# Side-chain swaps in a nanobody against a STAS/SEC14 protein

The target is a STAS/SEC14 domain-containing protein from a BD1-7 clade bacterium.

Target sequence: MLVKIDLGIADNLAYSWSGRISEDDMLRVLTDIRNATADDRKISFYQEIHSFDGIELDALVEKIRLLFDISIRHFKTIVLVTDKKWMHKLALIEDRLFQNVSIQCFSSDKKADAHAFIKAQ

Starting nanobody, numbered sequentially along the chain: EVQLVESGGGLVQPGGSLRLSCAASGRTSIIYAMGWFRQAPGQEREFVALIAWRSGSTDYSDSAKGRFTISRDNAKNTVYLQMNSLKPEDTGVYFCAAEINRFFPFQYWGQGTQVTVSS

Nothing here is measured in a lab: every structure and outcome is a computed prediction.

## S29Y

Say we engineer S29Y into the binder: is the prediction a gain, a loss or no real change in binding? No real change. The CDR1 serine only grazes target E62 and R65, while tyrosine rests against E62 and hydrogen-bonds to it. The new bond brings no clear benefit, so the starting design stays.

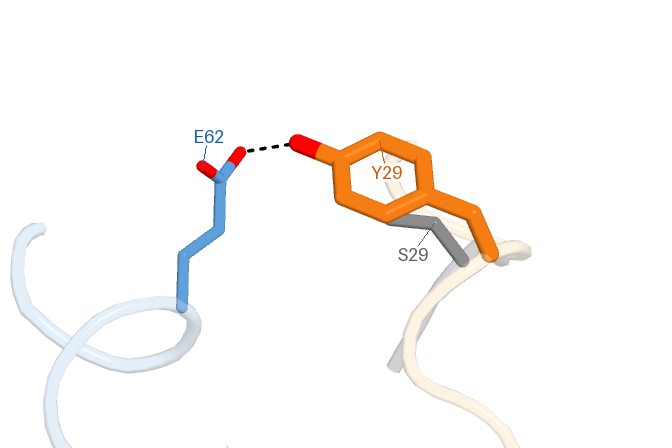
S29Y beside target E62, with the old side chain in gray, the new one in orange and target residues in blue. Only one of the repeated predictions is pictured each time, with dashes for its possible hydrogen bonds; the discussion ignores those that don't recur across predictions.

## L50R + R102Q

Does L50R + R102Q make the binder less effective in the prediction? Yes, far less. L50 in CDR2 lies against target I93, and R102 in CDR3 touches target F98 and hydrogen-bonds to target N100. The variant cannot be placed reliably on the target. A charge beside isoleucine may be costly, but either swap could be responsible.

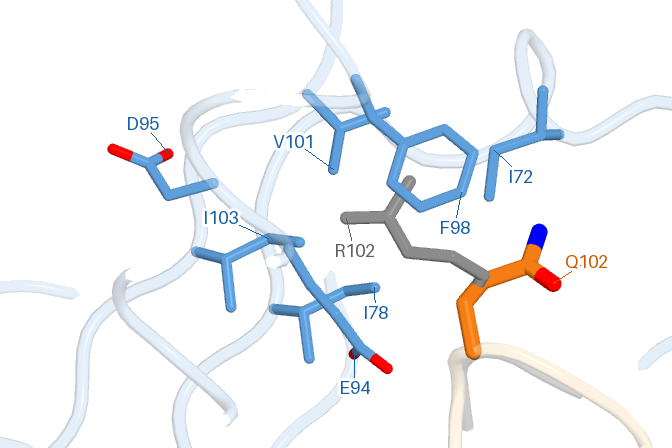
R102Q with target I72, I78, E94, F98 and I103.

## R27T + D59N

Is binding expected to get worse or better with R27T + D59N? Most likely neither. Threonine in CDR1 keeps the arginine's contact with target E62. In CDR2, asparagine still touches target I93 but gives up the aspartate's contact with L97 and salt bridge to R96. That bridge appears dispensable, and the starting design stays.

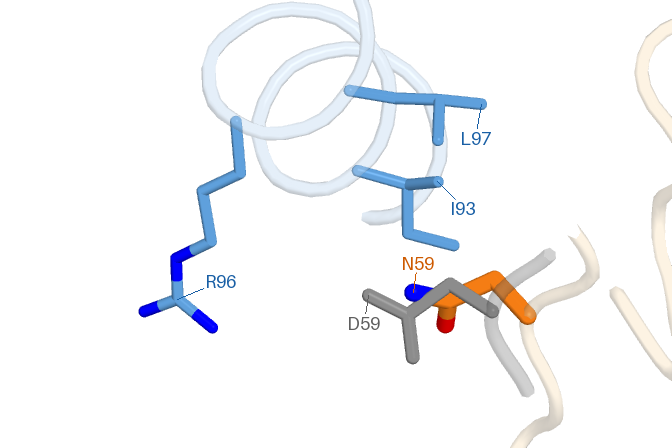
D59N with target I93, R96 and L97.

## D59Y + F103M

What is the predicted impact of D59Y + F103M on binding strength? It decreases. Tyrosine keeps target I93 and L97 but cannot form the salt bridge. F103 in CDR3 sits among target F45, F68, I72 and F75, with a backbone hydrogen bond to Q47. Methionine keeps most of this, trading I72 for V29 and I33, while binder P105 loses target F52. A flexible chain may suit this aromatic pocket less than a ring, though the tyrosine could also contribute.

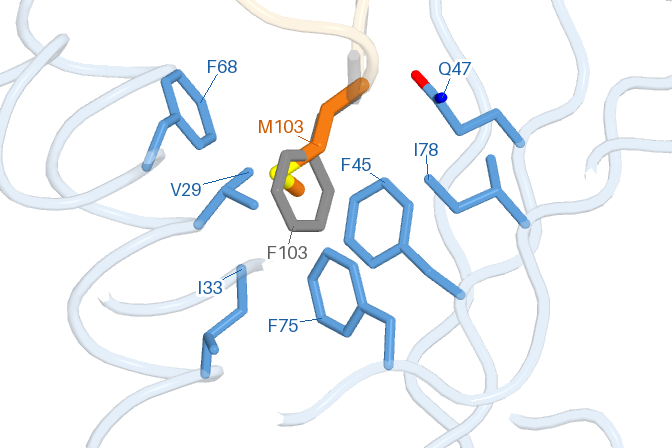
F103M with target V29, I33, F45, Q47, F68 and F75.

## F103W + F106Y

Suppose we introduce F103W + F106Y: should we expect a gain, a loss or little change? A large loss, with no dependable model of the complex. Both CDR3 phenylalanines meet hydrophobic surfaces, F103 in its pocket and F106 on target L90. The replacements stay aromatic but add bulk and a polar group, which one or both sites may not accommodate.

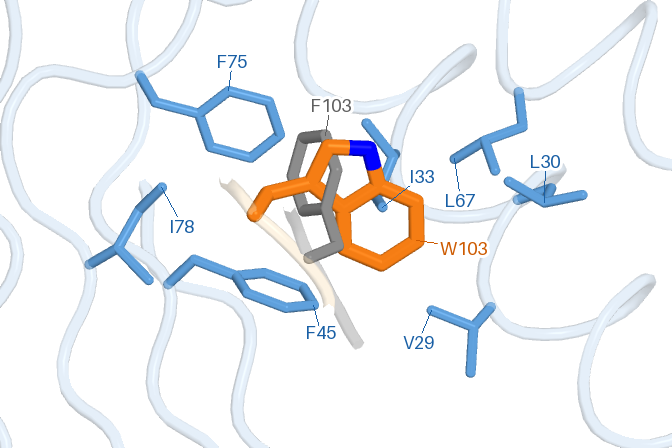
F103W with target V29, L30, I33, F45 and F75.

## L50R + I100R

Does L50R + I100R weaken predicted binding? Yes, greatly. L50 touches target I93, and I100 in CDR3 lies against target L57 and R65. No convincing bound arrangement emerges. Both swaps bring charge to hydrophobic contacts, and R100 might also repel target R65. L50R appears in both this setback and an earlier one, which makes it suspect without isolating it.

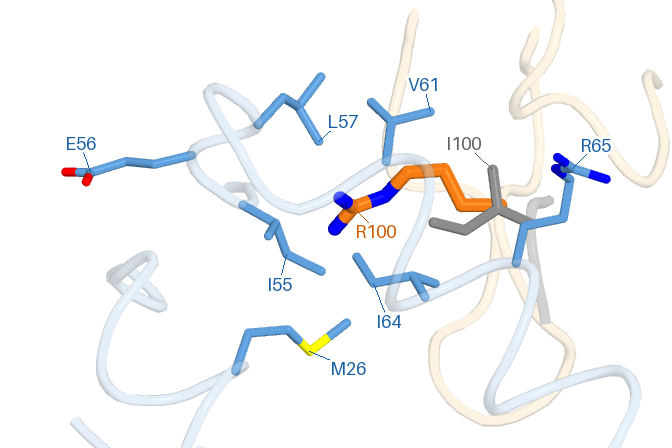
I100R with target I55, L57, V61 and R65.

## F104A + Q107F

Would modelled binding get worse or better with F104A + Q107F? Much worse, most likely, and the binder's position becomes uncertain. F104 in CDR3 reaches deep among target I21, M26, V29, F45, Q47, I55 and F68, while nearby binder Q107 touches target I55. Alanine would leave much of that space empty, and a ring added at 107 apparently cannot compensate.

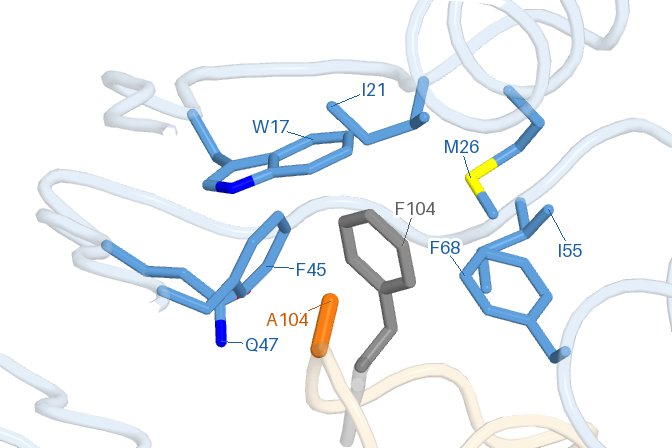
F104A with target I21, M26, F45, Q47, I55 and F68.

## I30L + F103Y

How does I30L + F103Y affect computed binding strength? It falls sharply, leaving no trustworthy complex to inspect. I30 in CDR1 contacts target V61, E62 and R65, and its backbone hydrogen-bonds to R65. Leucine changes the branching there, while tyrosine adds a hydroxyl in the F103 pocket. Burying that hydroxyl is a plausible cost, though the two effects cannot be separated.

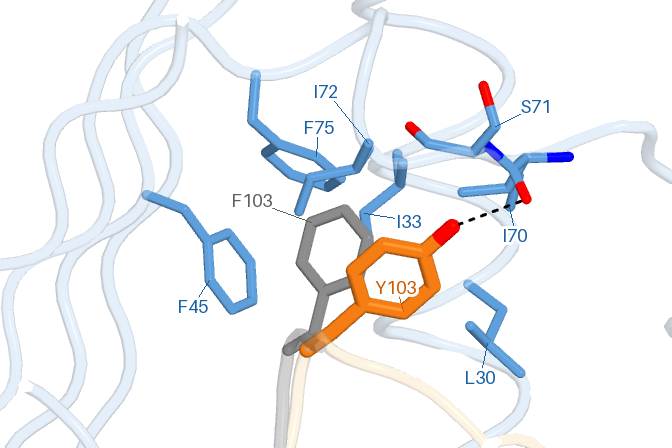
F103Y with target L30, I33, F45, I72 and F75.

## F103H + F104N

Say we build in F103H + F104N: is a gain, a loss or no change predicted? A large loss, and the binder finds no reliable placement. Both rings that occupy the hydrophobic cleft around target F45 and F68 become smaller and polar. The new side chains would probably shed water on entering without finding enough hydrogen-bond partners in return.

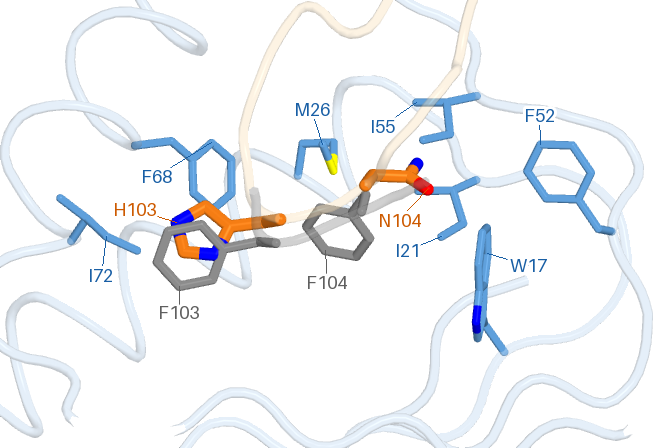
F103H + F104N laid onto the earlier design's pose, with target W17, I21, M26, F52, I55, F68 and I72.

## I30G + R102L

Is the binder predicted to be less effective with I30G + R102L? Yes. Glycine gives up the isoleucine's contacts and merely brushes target R65. Leucine keeps target F98 and adds I72 and E94, but loses the hydrogen bond to N100. Binder N101 and F103 both lose target F68, and F103 also loses I72. The cost could come from the stripped CDR1 contacts or from leucine unsettling its neighbors.

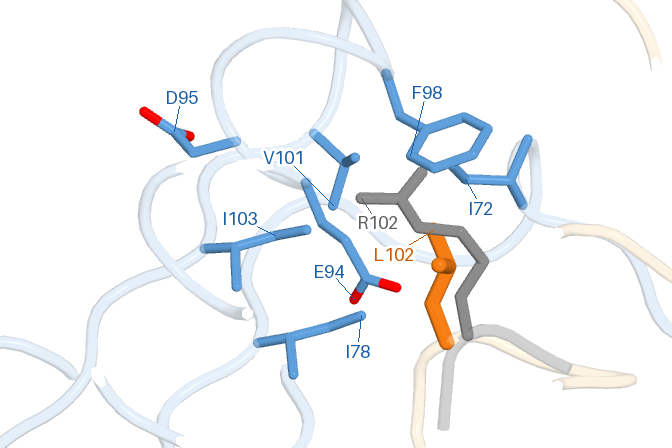
R102L with target I72, I78, E94, F98 and I103.

## R102V

Does the prediction get worse or better with R102V? Better. Where arginine touches target F98 and bonds to N100, valine nestles among I72, I78, E94, F98 and I103. A compact hydrophobic side chain seems to suit this largely nonpolar recess.

The binder also shifts: its E1 reaches target E62 and its F37 meets target F52, while its I30 loses the backbone bond to target R65 and its F106 leaves target L90. This variant becomes the best design so far.

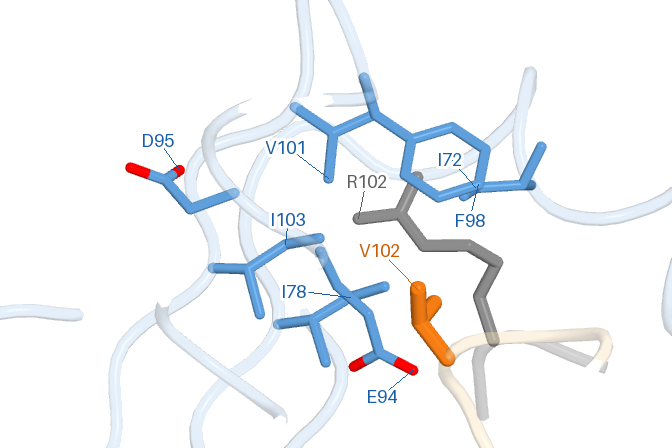
R102V with target I72, I78, E94, F98 and I103.

## S55D + I100V

What does S55D + I100V do to predicted binding strength? It increases it. S55 in CDR2 has no lasting target contact, whereas aspartate forms a salt bridge with target R96. Shortening I100 to valine removes its contact with target R65, leaving a faint touch on D69. Binder L50 gains target K89 and L90, though binder F104 loses target I55. The charge pairing is an appealing explanation, but neither swap is tested alone. Both join R102V in the best design so far.

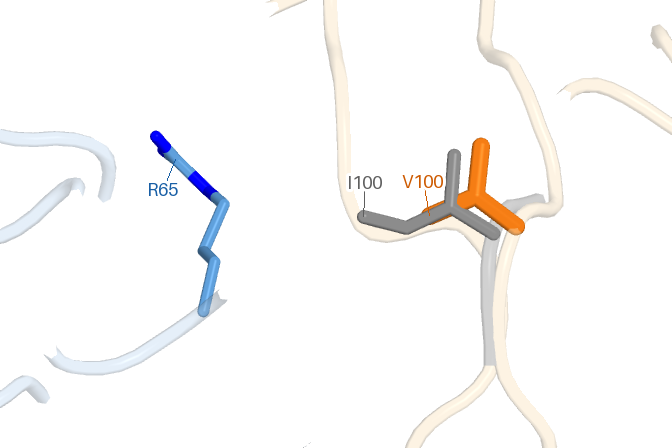
I100V beside target R65.

## F103W + P105V

Suppose we add F103W + P105V: do we expect a gain, a loss or no real change? A large loss. Tryptophan keeps target F45 and the backbone bond to Q47, but exchanges F68, S71, I72 and F75 for M26, V29, L30 and I33. P105 in CDR3 rests against target W17, F52 and W86, where valine makes no stable contact. The binder shifts, perhaps because the larger ring needs room or because the loop misses proline's rigidity.

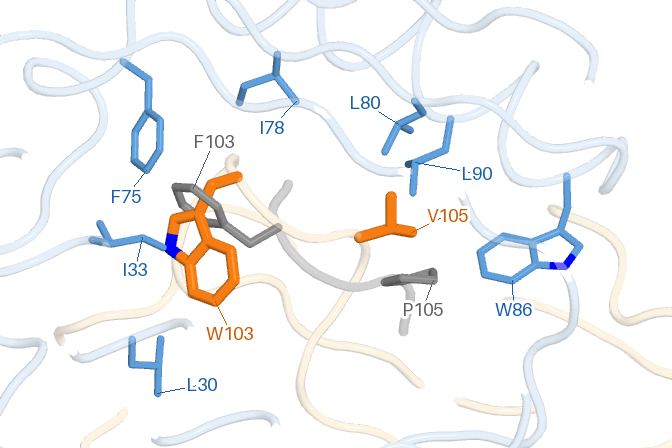
F103W + P105V with target L30, I33, F75, I78, W86 and L90.

## N101H + Y108P

Does N101H + Y108P reduce the binder's predicted effectiveness? Yes, by a lot. Position 101 in CDR3 only skims the target with either side chain. Binder Y108, however, hydrogen-bonds to target E62 and leans on R65, and proline does neither. It may also distort the base of the loop, so it is the likelier, though unproven, cause.

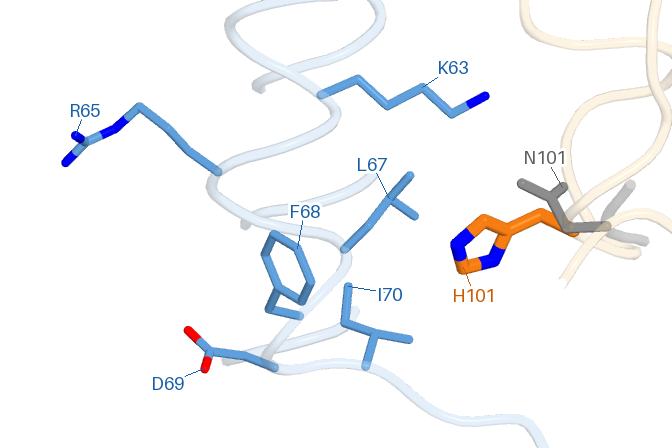
N101H with target R65, L67, F68, D69 and I70.

## D59T + F106I

Should we expect worse or better binding from D59T + F106I? Much worse, most likely. Binder D59 now touches target K89, and threonine meets I93 instead. Isoleucine keeps both of F106's current partners, target W86 and L90. Yet the binder shifts, with its Y32 leaving target L97 and its F37 leaving target F52. These contacts do not readily explain so large a drop.

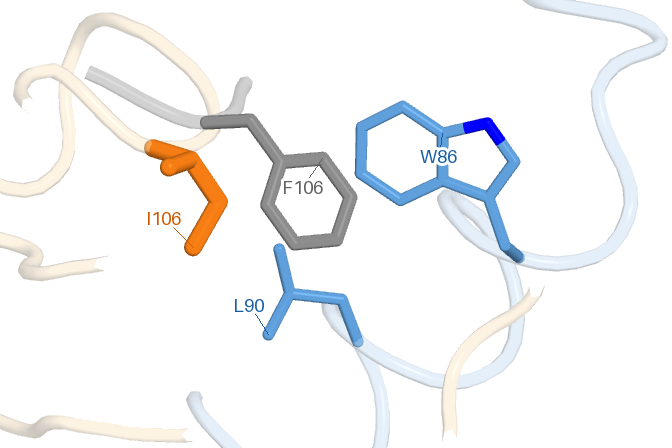
F106I with target W86 and L90.

## R54L + Q107E

What is the computed effect of R54L + Q107E on binding strength? It increases. In CDR2, arginine touches target L97, while leucine rests against R96 and removes a positive charge near it. Binder Q107 only grazes target I55, L57 and R65, but glutamate contacts M26 and forms a salt bridge with R65. Binder V102 regains target I72 and binder F104 gains target L30, although binder F103 loses target F68. Better charge matching may explain the gain, with the credit undivided. Both swaps are kept.

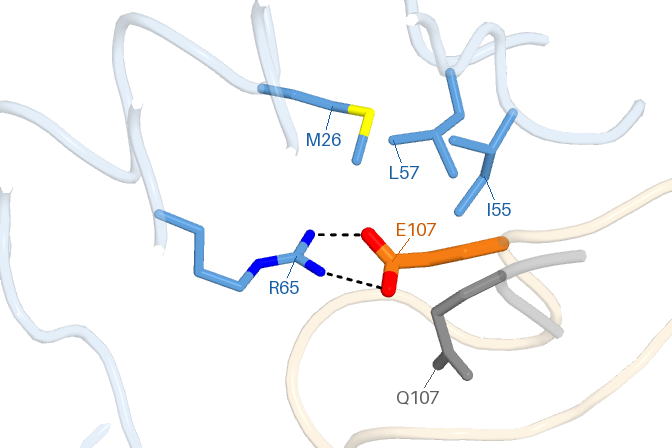
Q107E with target M26, I55, L57 and R65.

## What this target wants

The best design overall carries R54L + S55D + I100V + R102V + Q107E. It is predicted to bind far better than the start, with a confidently modelled interface.

Final sequence: EVQLVESGGGLVQPGGSLRLSCAASGRTSIIYAMGWFRQAPGQEREFVALIAWLDGSTDYSDSAKGRFTISRDNAKNTVYLQMNSLKPEDTGVYFCAAEVNVFFPFEYWGQGTQVTVSS

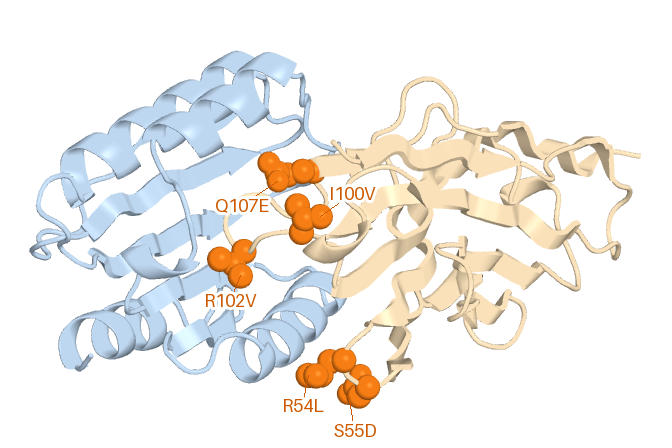
The whole final complex, with the target in pale blue, the binder in pale orange and side chains that differ from the start as orange spheres.

The predictions favor a hydrophobic CDR3 core. Binder V102, the only improvement traced to a single swap, fits among target I72, I78 and F98. Binder F103 meets target F45, I70 and F75, and binder F104 covers target M26, V29, L30 and I55. Binder P105, F106 and L50 gather around target W86. Every variant altering 50 or 103 through 106 fares worse, although each includes a second swap.

Around that core, the predictions favor acidic side chains facing the target's arginines, D55 with R96 and E107 with R65, along with leucine at binder 54 and Y108 bonding to target E62. An extra polar contact is not always enough, as S29Y shows. The predictions argue against putting charged or polar groups into the hydrophobic contacts, enlarging F103, shrinking F104, or removing or adding proline in CDR3.